Side-chain replacements in a nanobody against an anti-sigma factor antagonist

The nanobody covered a mostly helical surface of its target, an anti-sigma factor antagonist from Gammaproteobacteria. One helix offered serines, a glycine, leucines, a methionine and an aspartate. Neighbouring segments added a tyrosine, a histidine and a largely nonpolar patch.

Target sequence: MVESFFDKKTECLTIHVKGRFDYSCHKAFKEAFTAVSKVKFYEVNLADVSYLDSSALGMLLLLRDHAGEEKAQIRLVHVNSAVIDILKIANFHRLFDITE

Starting nanobody (VHH, 125 residues): QVQLQESGGGLVQPGGSLRLSCAASGFTLGYYFLSWVRQAPGEGREWVSYIEQLGGETYYADSVKGRFTIARDNVKNTLYLLMDSLKSDDTAVYYCARSYFPGFGDDWLEEIDVWGQGTQVTVSS

In silico complex, binder last:
């Protein structure tokens, strides 16, 4: 399940993924960030993710390309140790600001 | 600015070998799913091979298994297709391609977001 909230004061869009972060949520994930304009900061909350696969990495890349590639300001927050390990194997720690 | 450029095609005899290269610019190749796709004269596009970004697992069409090898060099930002034991049926334009998602279901062609311009491979005696 994908939920989102845009804070107009901070210009920050928070996308909260719950349960399986796999291909089944790609439409909802894409809609969450394409529906909002003038976003300065993106936050992806992974606290409630029980499963993450290579499709999730694709969704994060899609967000990054939408948000301006190298200029994108995206944080991955509440990332448990298992997910951090997957992101590091894929070298995604070089693309995103990752915090526990 | 995001581009894929194939090279290394040419004329080769049956049983011969070729190495195709696909140089990526404007993006880091290793973060994406990468494919080789071919189109023979008068035919539709045929998926040949792809490589996953996570773990680098490789997949091949039955028609090329054991003869073709897909490889990625993240330092050179280049995708390769090593083709051995070439047959006349391998004659085609070969394209490299990028996608965000793994596993091309029935709609594999629709998942590709960047195409190269193609390189001709001709296998004839």
């Amino acid at each position: 399940m994908v939920e989102s909230f845009f804070d107009k004061k901070t210009e920050c869009l928070t996308i909260h993924v719950k349960g399986r972060f796999d291909y089944s949520c790609h439409k909802a994930f894409k809609e969450a960030f394409t529906a909002v304009s003038k976003v300065k900061f993106y936050e992806v909350n992974l606290a409630d993710v029980s499963y993450l696969d290579s499709s999730a990495l694709g969704m994060l890349l899609l967000l990054r390309d939408h948000a301006g590639e190298e200029k994108a300001q995206i944080r991955l927050v509440h990332v448990n140790s298992a997910v951090i390990d997957i992101l590091k194997i894929a070298n995604f720690h070089r693309l995103f600001d990752i915090t526990e | 600015q995001v581009q894929l450029q194939e090279s290394g095609g040419g004329l080769v005899q049956p049983g011969g070998s070729l190495r195709l290269s696909c140089a990526a610019s404007g993006f880091t190749l290793g973060y994406y799913f990468l494919s080789w796709v071919r189109q023979a004269p008068g035919e539709g596009r045929e998926w040949v091979s792809y490589i996953e970004q996570l773990g680098g697992e490789t997949y091949y069409a039955d028609s090329v298994k054991g003869r073709f090898t897909i490889a990625r060099d993240n330092v050179k930002n280049t995708l390769y297709l090593l083709m051995d034991s070439l047959k006349s049926d391998d004659t085609a334009v070969y394209y490299c391609a990028r996608s965000y998602f793994p596993g091309f279901g029935d709609d594999w062609l629709e998942e590709i977001d960047v195409w190269g311009q193609g390189t001709q491979v001709t296998v004839s005696s």

All structures and outcomes here were computed rather than measured, and real binding may differ. Residues are numbered sequentially along each chain, not by an antibody scheme.

At the start, the binder's CDR1 laid Y31 against target L61, N91, F92 and L95, Y32 against target L61 and D65, and F33 against target S54. From CDR2, Q53 and L54 met target L57, with L54 also reaching target S54. CDR3 supplied the rings of Y100 and F101, and a hydrogen bond from E111 to target Y23. Each mutant was built on the best design up to that point, called the reference, and compared with it.

1. Incorporating Y32→M was predicted to reduce affinity sharply. This CDR1 tyrosine had rested against target L61 and hydrogen-bonded to target D65, whereas the mutant could not be placed on the target with confidence. Methionine can lie against a leucine but has no hydroxyl to offer an aspartate, so losing the ring, the polar tip or both probably caused the drop. The starting design remained the reference.

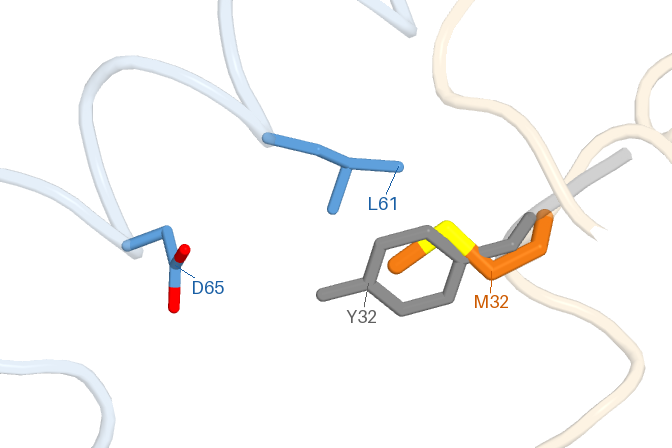
Y32→M beside target L61 and D65, with the old side chain in gray, the new one in orange and target residues in blue. These views use one predicted model apiece and draw its polar contacts as dashes; a bond that most other predictions lack is treated as absent in the text.

2. For the Q53→V + Y100→M mutant, predicted affinity was far lower than for the reference, and the pair was dropped. Binder Q53 had touched target L57, while Y100 had lain across target G58, L61, L62 and D65, hydrogen-bonding to the aspartate. No reliable binding mode emerged after the change. The broad footprint of Y100 made it the likelier source of the loss, although the two replacements were not separated.

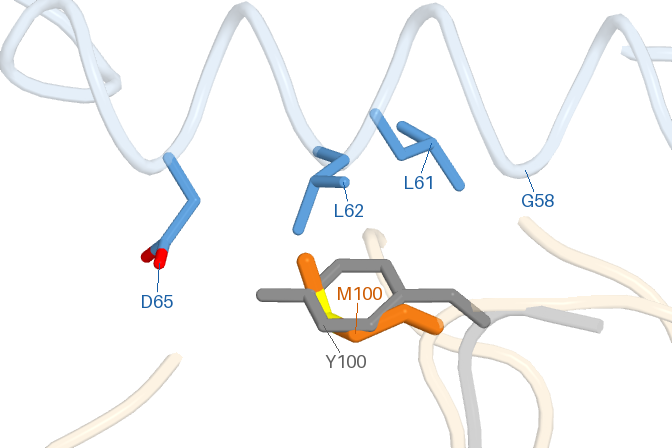
Y100→M with target G58, L61, L62 and D65.

3. In the Q53→N mutant, the binder's modelled hold on the target was essentially unchanged. Glutamine at this CDR2 position had leaned on target L57; asparagine, with the same amide on a shorter stalk, only grazed target S54, L57 and G58. The glutamine's packing apparently counted for little in this setting. The reference kept Q53.

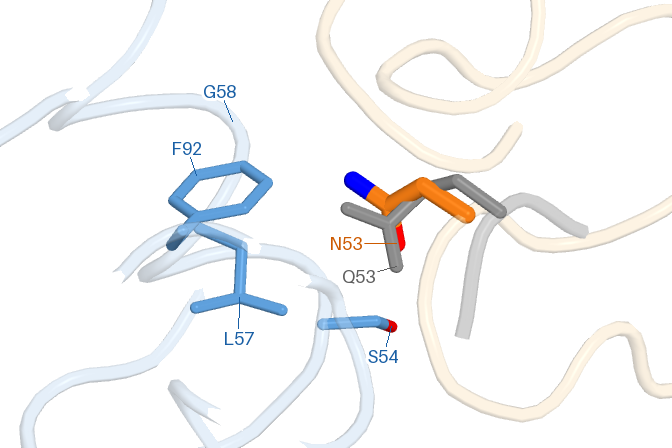
Q53→N among target S54, L57, G58 and F92.

4. In silico, E52→D + P102→F raised affinity for the target. In CDR2, E52 had made no consistent contact, but the shorter aspartate settled against target S54. In CDR3, P102 had brushed target S54 and S55, and the phenylalanine brushed target Y23 instead. Elsewhere, binder Q53 gained contact with target S54 and binder L54 with target I89, while binder Y31 left target L61 and binder F101 left target G58. This suggested a small reseating in favor of CDR2, though neither replacement could be credited alone. Both went into the new reference.

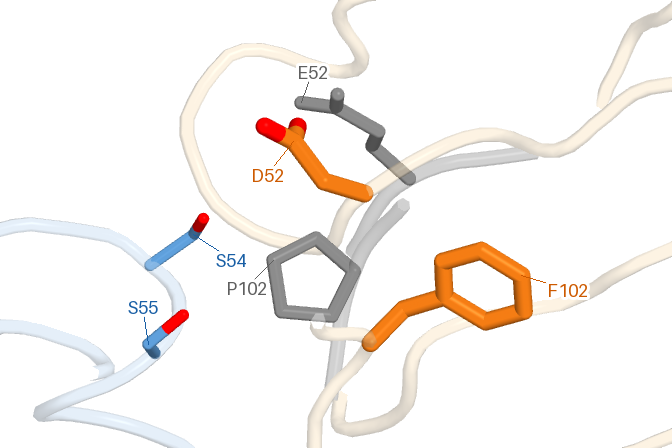
E52→D + P102→F with target S54 and S55.

5. Incorporating G103→E left predicted affinity about where it was. The CDR3 glycine had only skimmed target Y23, and glutamate supplied a side chain that lay against it. The added contact may have been offset by the cost of partly shielding a charge from water, but the contacts alone did not explain the flat result. The replacement was not kept.

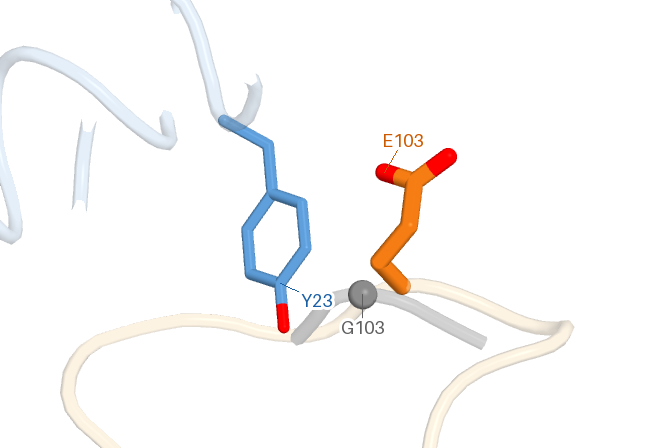
G103→E next to target Y23.

6. The D52→E + G103→V mutant had a lower computed affinity than the reference and was set aside. Valine made fuller contact with target Y23 than glycine had, but the restored glutamate scarcely reached target S54, where aspartate had sat snugly. Binder L54 lost target I89, and binder E111 lost its packing against target Y23, while binder Y31 and F101 regained target L61 and G58, respectively. Much of the earlier reseating was thus undone. That pointed to a preference for the shorter acid at position 52, although valine may also have strained CDR3.

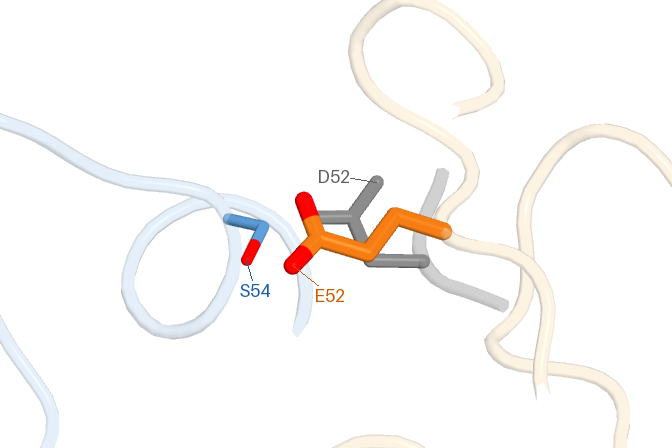
D52→E next to target S54.

7. In the Q53→N mutant, now made with D52 and F102 present, the predicted hold on the target was stronger. In this reference, binder Q53 had hydrogen-bonded to the backbone of target S54 and pressed against target S54 and L57. Asparagine kept the bond and gave up the packing, so the gain was not a matter of more contact. Perhaps the shorter amide made the same bond with less strain once CDR2 had shifted. A replacement that had been neutral in the starting design thus joined the reference.

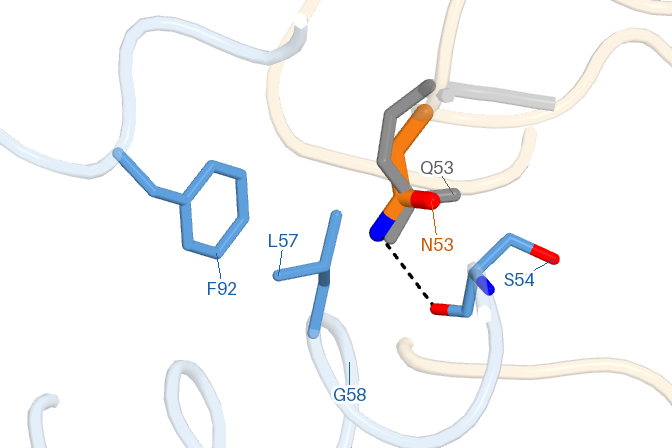
Q53→N shown with target S54, L57, G58 and F92.

8. In silico, Y31→R + Y32→R lowered affinity greatly. Binder Y31 had covered target N91, F92 and L95; arginine retained only L95 and added a hydrogen bond to the backbone of target A90. Binder Y32 had engaged target L61 and D65, both of which R32 hardly touched, despite the chance of a salt bridge to the aspartate. Binder L54 also came away from target D53, S54 and I86. Flexible, charged chains seemed poor substitutes for rings on this largely nonpolar surface, and both tyrosines stayed.

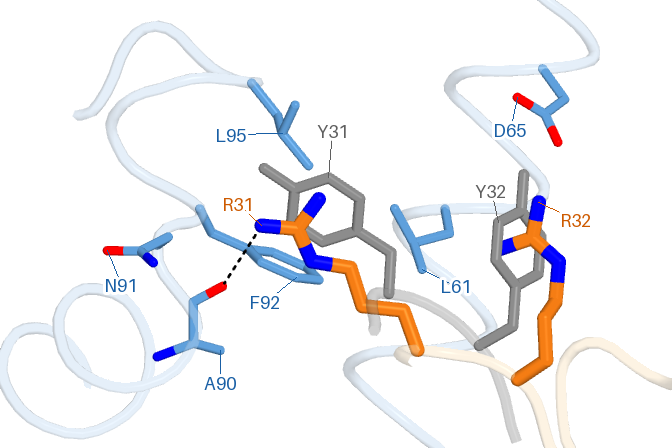
Y31→R + Y32→R with target L61, D65, A90, N91, F92 and L95.

9. Incorporating L54→I + F102→M + E111→R was predicted to cut affinity severely. Binder L54 had spanned target D53, S54, L57, I86 and I89, whereas isoleucine, branched nearer the backbone, missed D53 and I86. M102 lost the phenylalanine's faint touch on target Y23, and R111 stayed against that tyrosine without the glutamate's hydrogen bond. Binder D52 and N53 both lost their links to target S54, and binder F33 left target S55. Renewed contacts of binder Y31 with target L61 and binder F101 with target G58 evidently did not compensate. Loosening around CDR2 was a plausible cause, and none of the three replacements was kept.

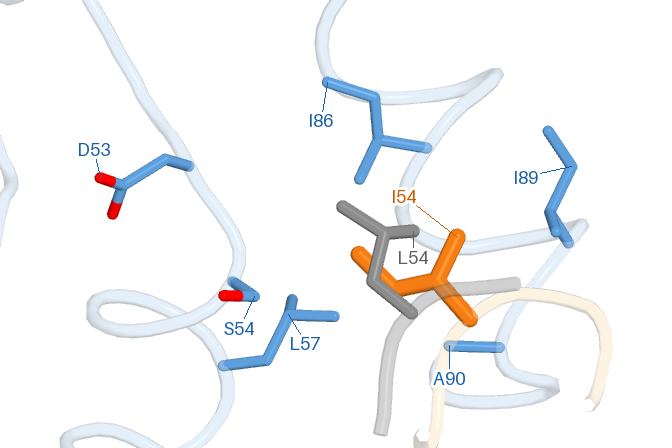
L54→I among target D53, S54, L57, I86, I89 and A90.

10. For the L34→M + G103→E + F104→P mutant, computed affinity was higher than for the reference. Neither position 34 in CDR1 nor position 104 in CDR3 made lasting contact with the target, before or after. E103 lay against target Y23, which glycine had only skimmed, and binder D106 took over from E111 in packing against and hydrogen-bonding to that tyrosine. Since G103→E alone had been neutral in an earlier background, the gain probably depended on its surroundings, perhaps through proline reshaping CDR3 or methionine adjusting the packing beneath CDR1. All three were carried forward.

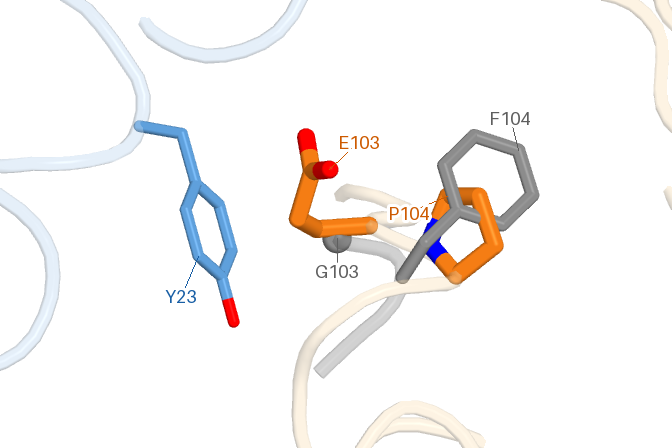
G103→E + F104→P with target Y23.

11. In the D52→G + L54→W mutant, the binder's modelled hold was much weaker. Glycine gave up the aspartate's contact with target S54. Tryptophan kept the leucine's contacts with target L57, I86 and I89 and reached A90, but it too lost S54. Extra nonpolar bulk apparently could not make up for leaving the serine, and glycine may also have slackened CDR2. The reference was unchanged.

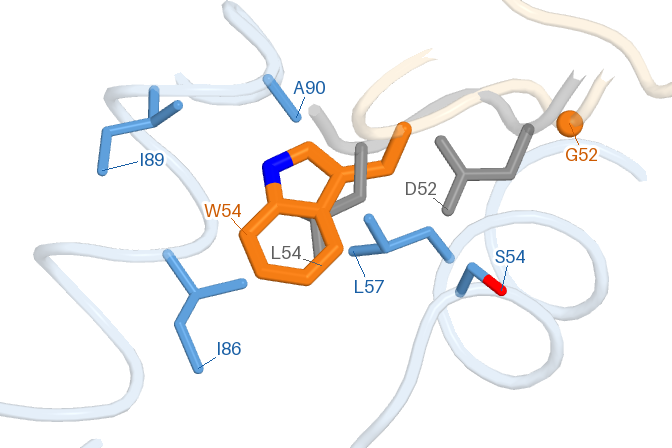
D52→G + L54→W with target S54, L57, I86, I89 and A90.

12. In silico, Y31→N + F33→N lowered affinity steeply. These CDR1 rings had served separate patches, Y31 on target N91, F92 and L95, and F33 on target S54 and S55. The mutant gave no trustworthy complex from which to read new contacts. Small amides presumably could not cover what the rings had covered, though the share of each position was unresolved. The pair was discarded.

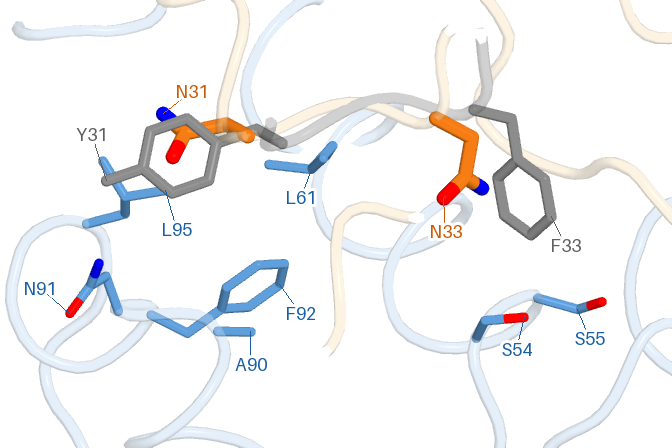
Y31→N + F33→N with target S54, S55, L61, A90, N91, F92 and L95.

13. Incorporating Y32→M + Y100→T + F101→V brought a large fall in predicted affinity. Binder Y32 had rested on target L61, Y100 had run along the target helix from G58 to D65, and F101 had nestled among target Y23, H26, S55 and M59. With all three rings gone, the binder's position became uncertain. Y32→M had already been very damaging alone, so this mutant said little about F101 in particular. It was not retained.

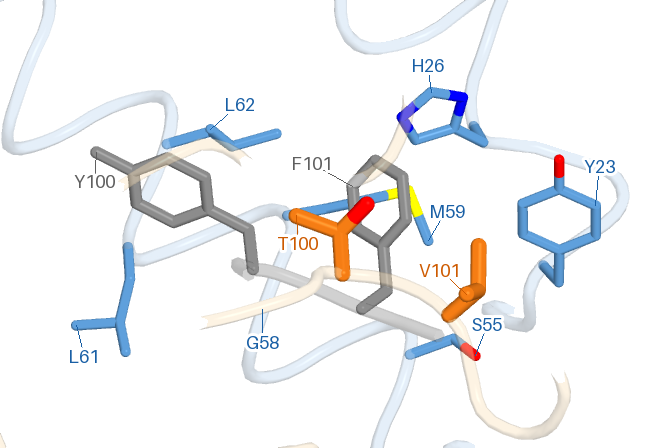
Y100→T + F101→V with target Y23, H26, S55, G58, M59, L61 and L62.

14. The Y100→I mutant had a far lower expected affinity than the reference. This time the position was tested alone, and the tyrosine's contacts with target G58, L61, L62 and D65 gave way to no dependable arrangement. A helical glycine such as target G58 leaves a shallow hollow that suits a flat ring. Isoleucine probably fitted there poorly, and its side chain could not hydrogen-bond to target D65. Y100 stayed.

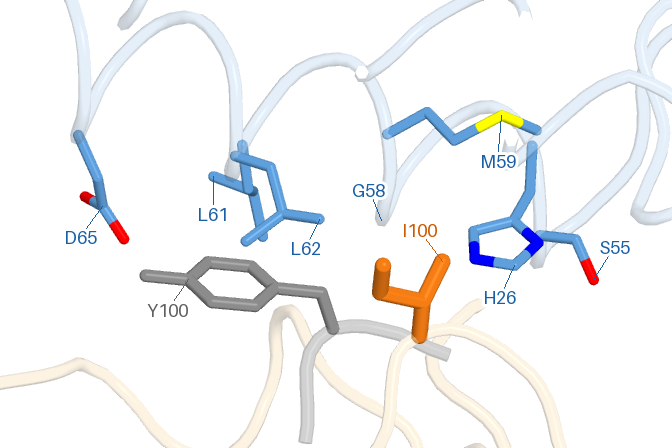
Y100→I with target H26, S55, G58, M59, L61, L62 and D65.

15. In the Y32→W + L54→D mutant, the predicted hold on the target was far weaker. Binder Y32 had touched target L61, and binder L54 had sat among target S54, L57, I86 and I89; the mutant could not be docked convincingly. A carboxylate would be costly to bury among leucine and isoleucine side chains, and tryptophan may have been too large for the tyrosine's place. Either could have caused the loss, and neither was kept.

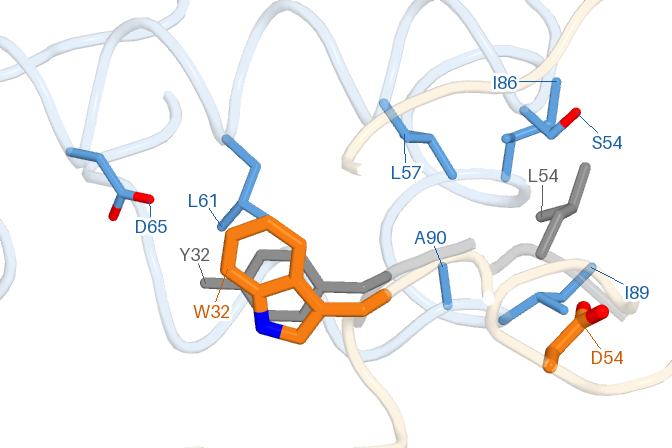
Y32→W + L54→D, overlaid on the reference pose, with target S54, L57, L61, D65, I86, I89 and A90.

16. In silico, N53→D + Y100→D + E103→R reduced affinity drastically. The original residues had provided the hydrogen bond to the backbone of target S54, the ring along the target helix and a contact with target Y23, respectively. The mutant's placement was too uncertain to assign new contacts. Aspartate at position 100 both removed the ring and would have brought a like charge near target D65, a likely cause, although the other replacements may have contributed. The reference stood.

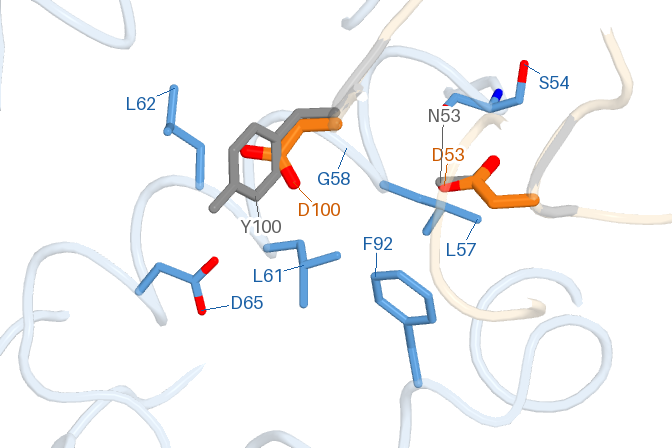
N53→D + Y100→D, overlaid on the reference pose, with target S54, L57, G58, L61, L62, D65 and F92.

17. Incorporating Y100→L was expected to reduce affinity greatly. Leucine is chemically a fair match for target L61 and L62, which the tyrosine had touched, yet no well-defined complex resulted. Together with the isoleucine mutant, this implied that nonpolar character was not enough here. The site seemed to need the ring's shape, the hydroxyl's bond to target D65, or both, and the tyrosine was retained.

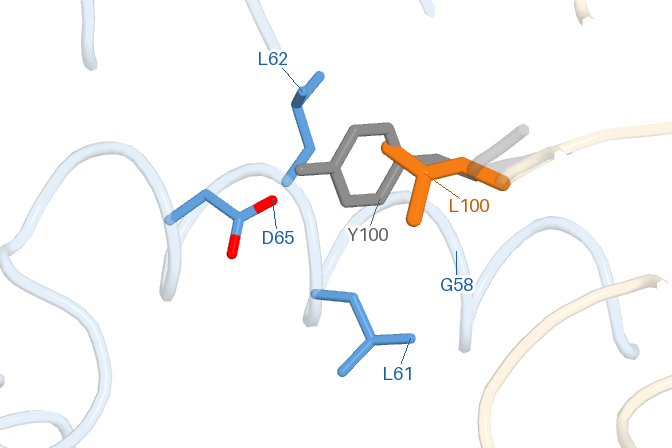
Y100→L with target G58, L61, L62 and D65.

18. For the F33→S mutant, modelled affinity was far below that of the reference. The CDR1 phenylalanine had lain over target S54 and S55, and with serine the binder found no convincing seat. Although both partners were small and polar, they apparently needed a broad side chain to cover them; the ring may also have braced the neighbouring binder loops. The replacement was dropped.

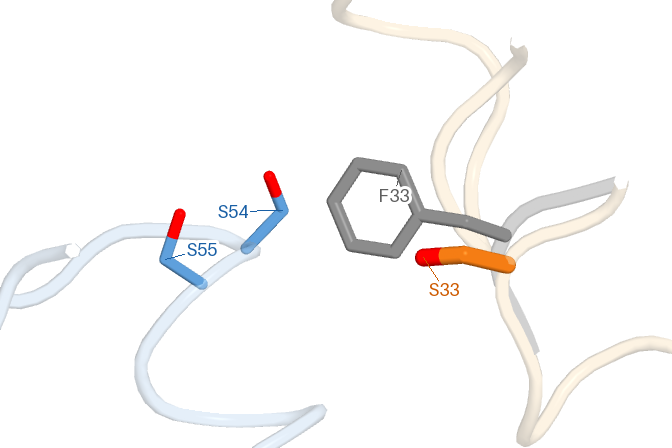
F33→S beside target S54 and S55.

The best design overall was mutant 10, which carried L34→M + E52→D + Q53→N + P102→F + G103→E + F104→P relative to the start. Its interface was modelled with confidence, and it was predicted to bind far better than the starting nanobody.

Final sequence: QVQLQESGGGLVQPGGSLRLSCAASGFTLGYYFMSWVRQAPGEGREWVSYIDNLGGETYYADSVKGRFTIARDNVKNTLYLLMDSLKSDDTAVYYCARSYFFEPGDDWLEEIDVWGQGTQVTVSS

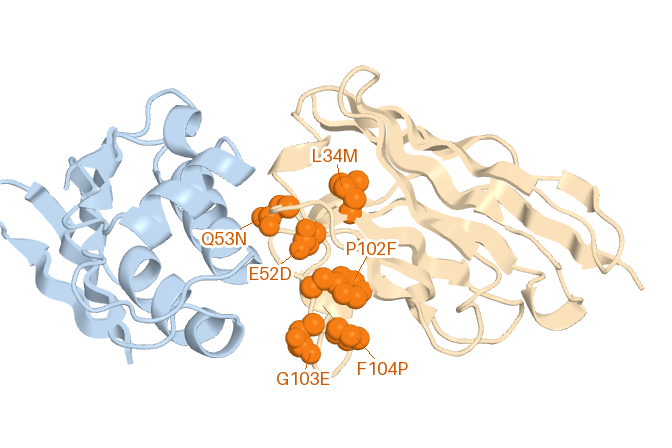
The whole final complex, with the target in pale blue, the binder in pale orange and side chains that differ from the start as orange spheres.

Taken together, the predictions favored a binder that laid aromatic rings across the target's helices. The clearest cases, each tested alone, were binder Y100 over target G58, L61 and L62 with its hydrogen bond to D65, binder Y32 on target L61, and binder F33 on target S54 and S55. Binder Y31 on target N91, F92 and L95, and binder F101 among target Y23, H26, S55 and M59, also carried the interface, but were replaced only in combinations.

Around those rings, the predictions favored short polar side chains facing target S54, namely binder D52 and N53, and a leucine at binder position 54 against target L57, I86 and I89. Target Y23 was met by the acidic binder residues E103 and D106, in a design that also carried M34, F102 and P104, whose separate contributions remained unknown. The changes to avoid, by the same predictions, were trading the interface rings for aliphatic, small polar or charged side chains, and combinations that pulled CDR2 off target S54 or put a charge into the nonpolar patch beside it.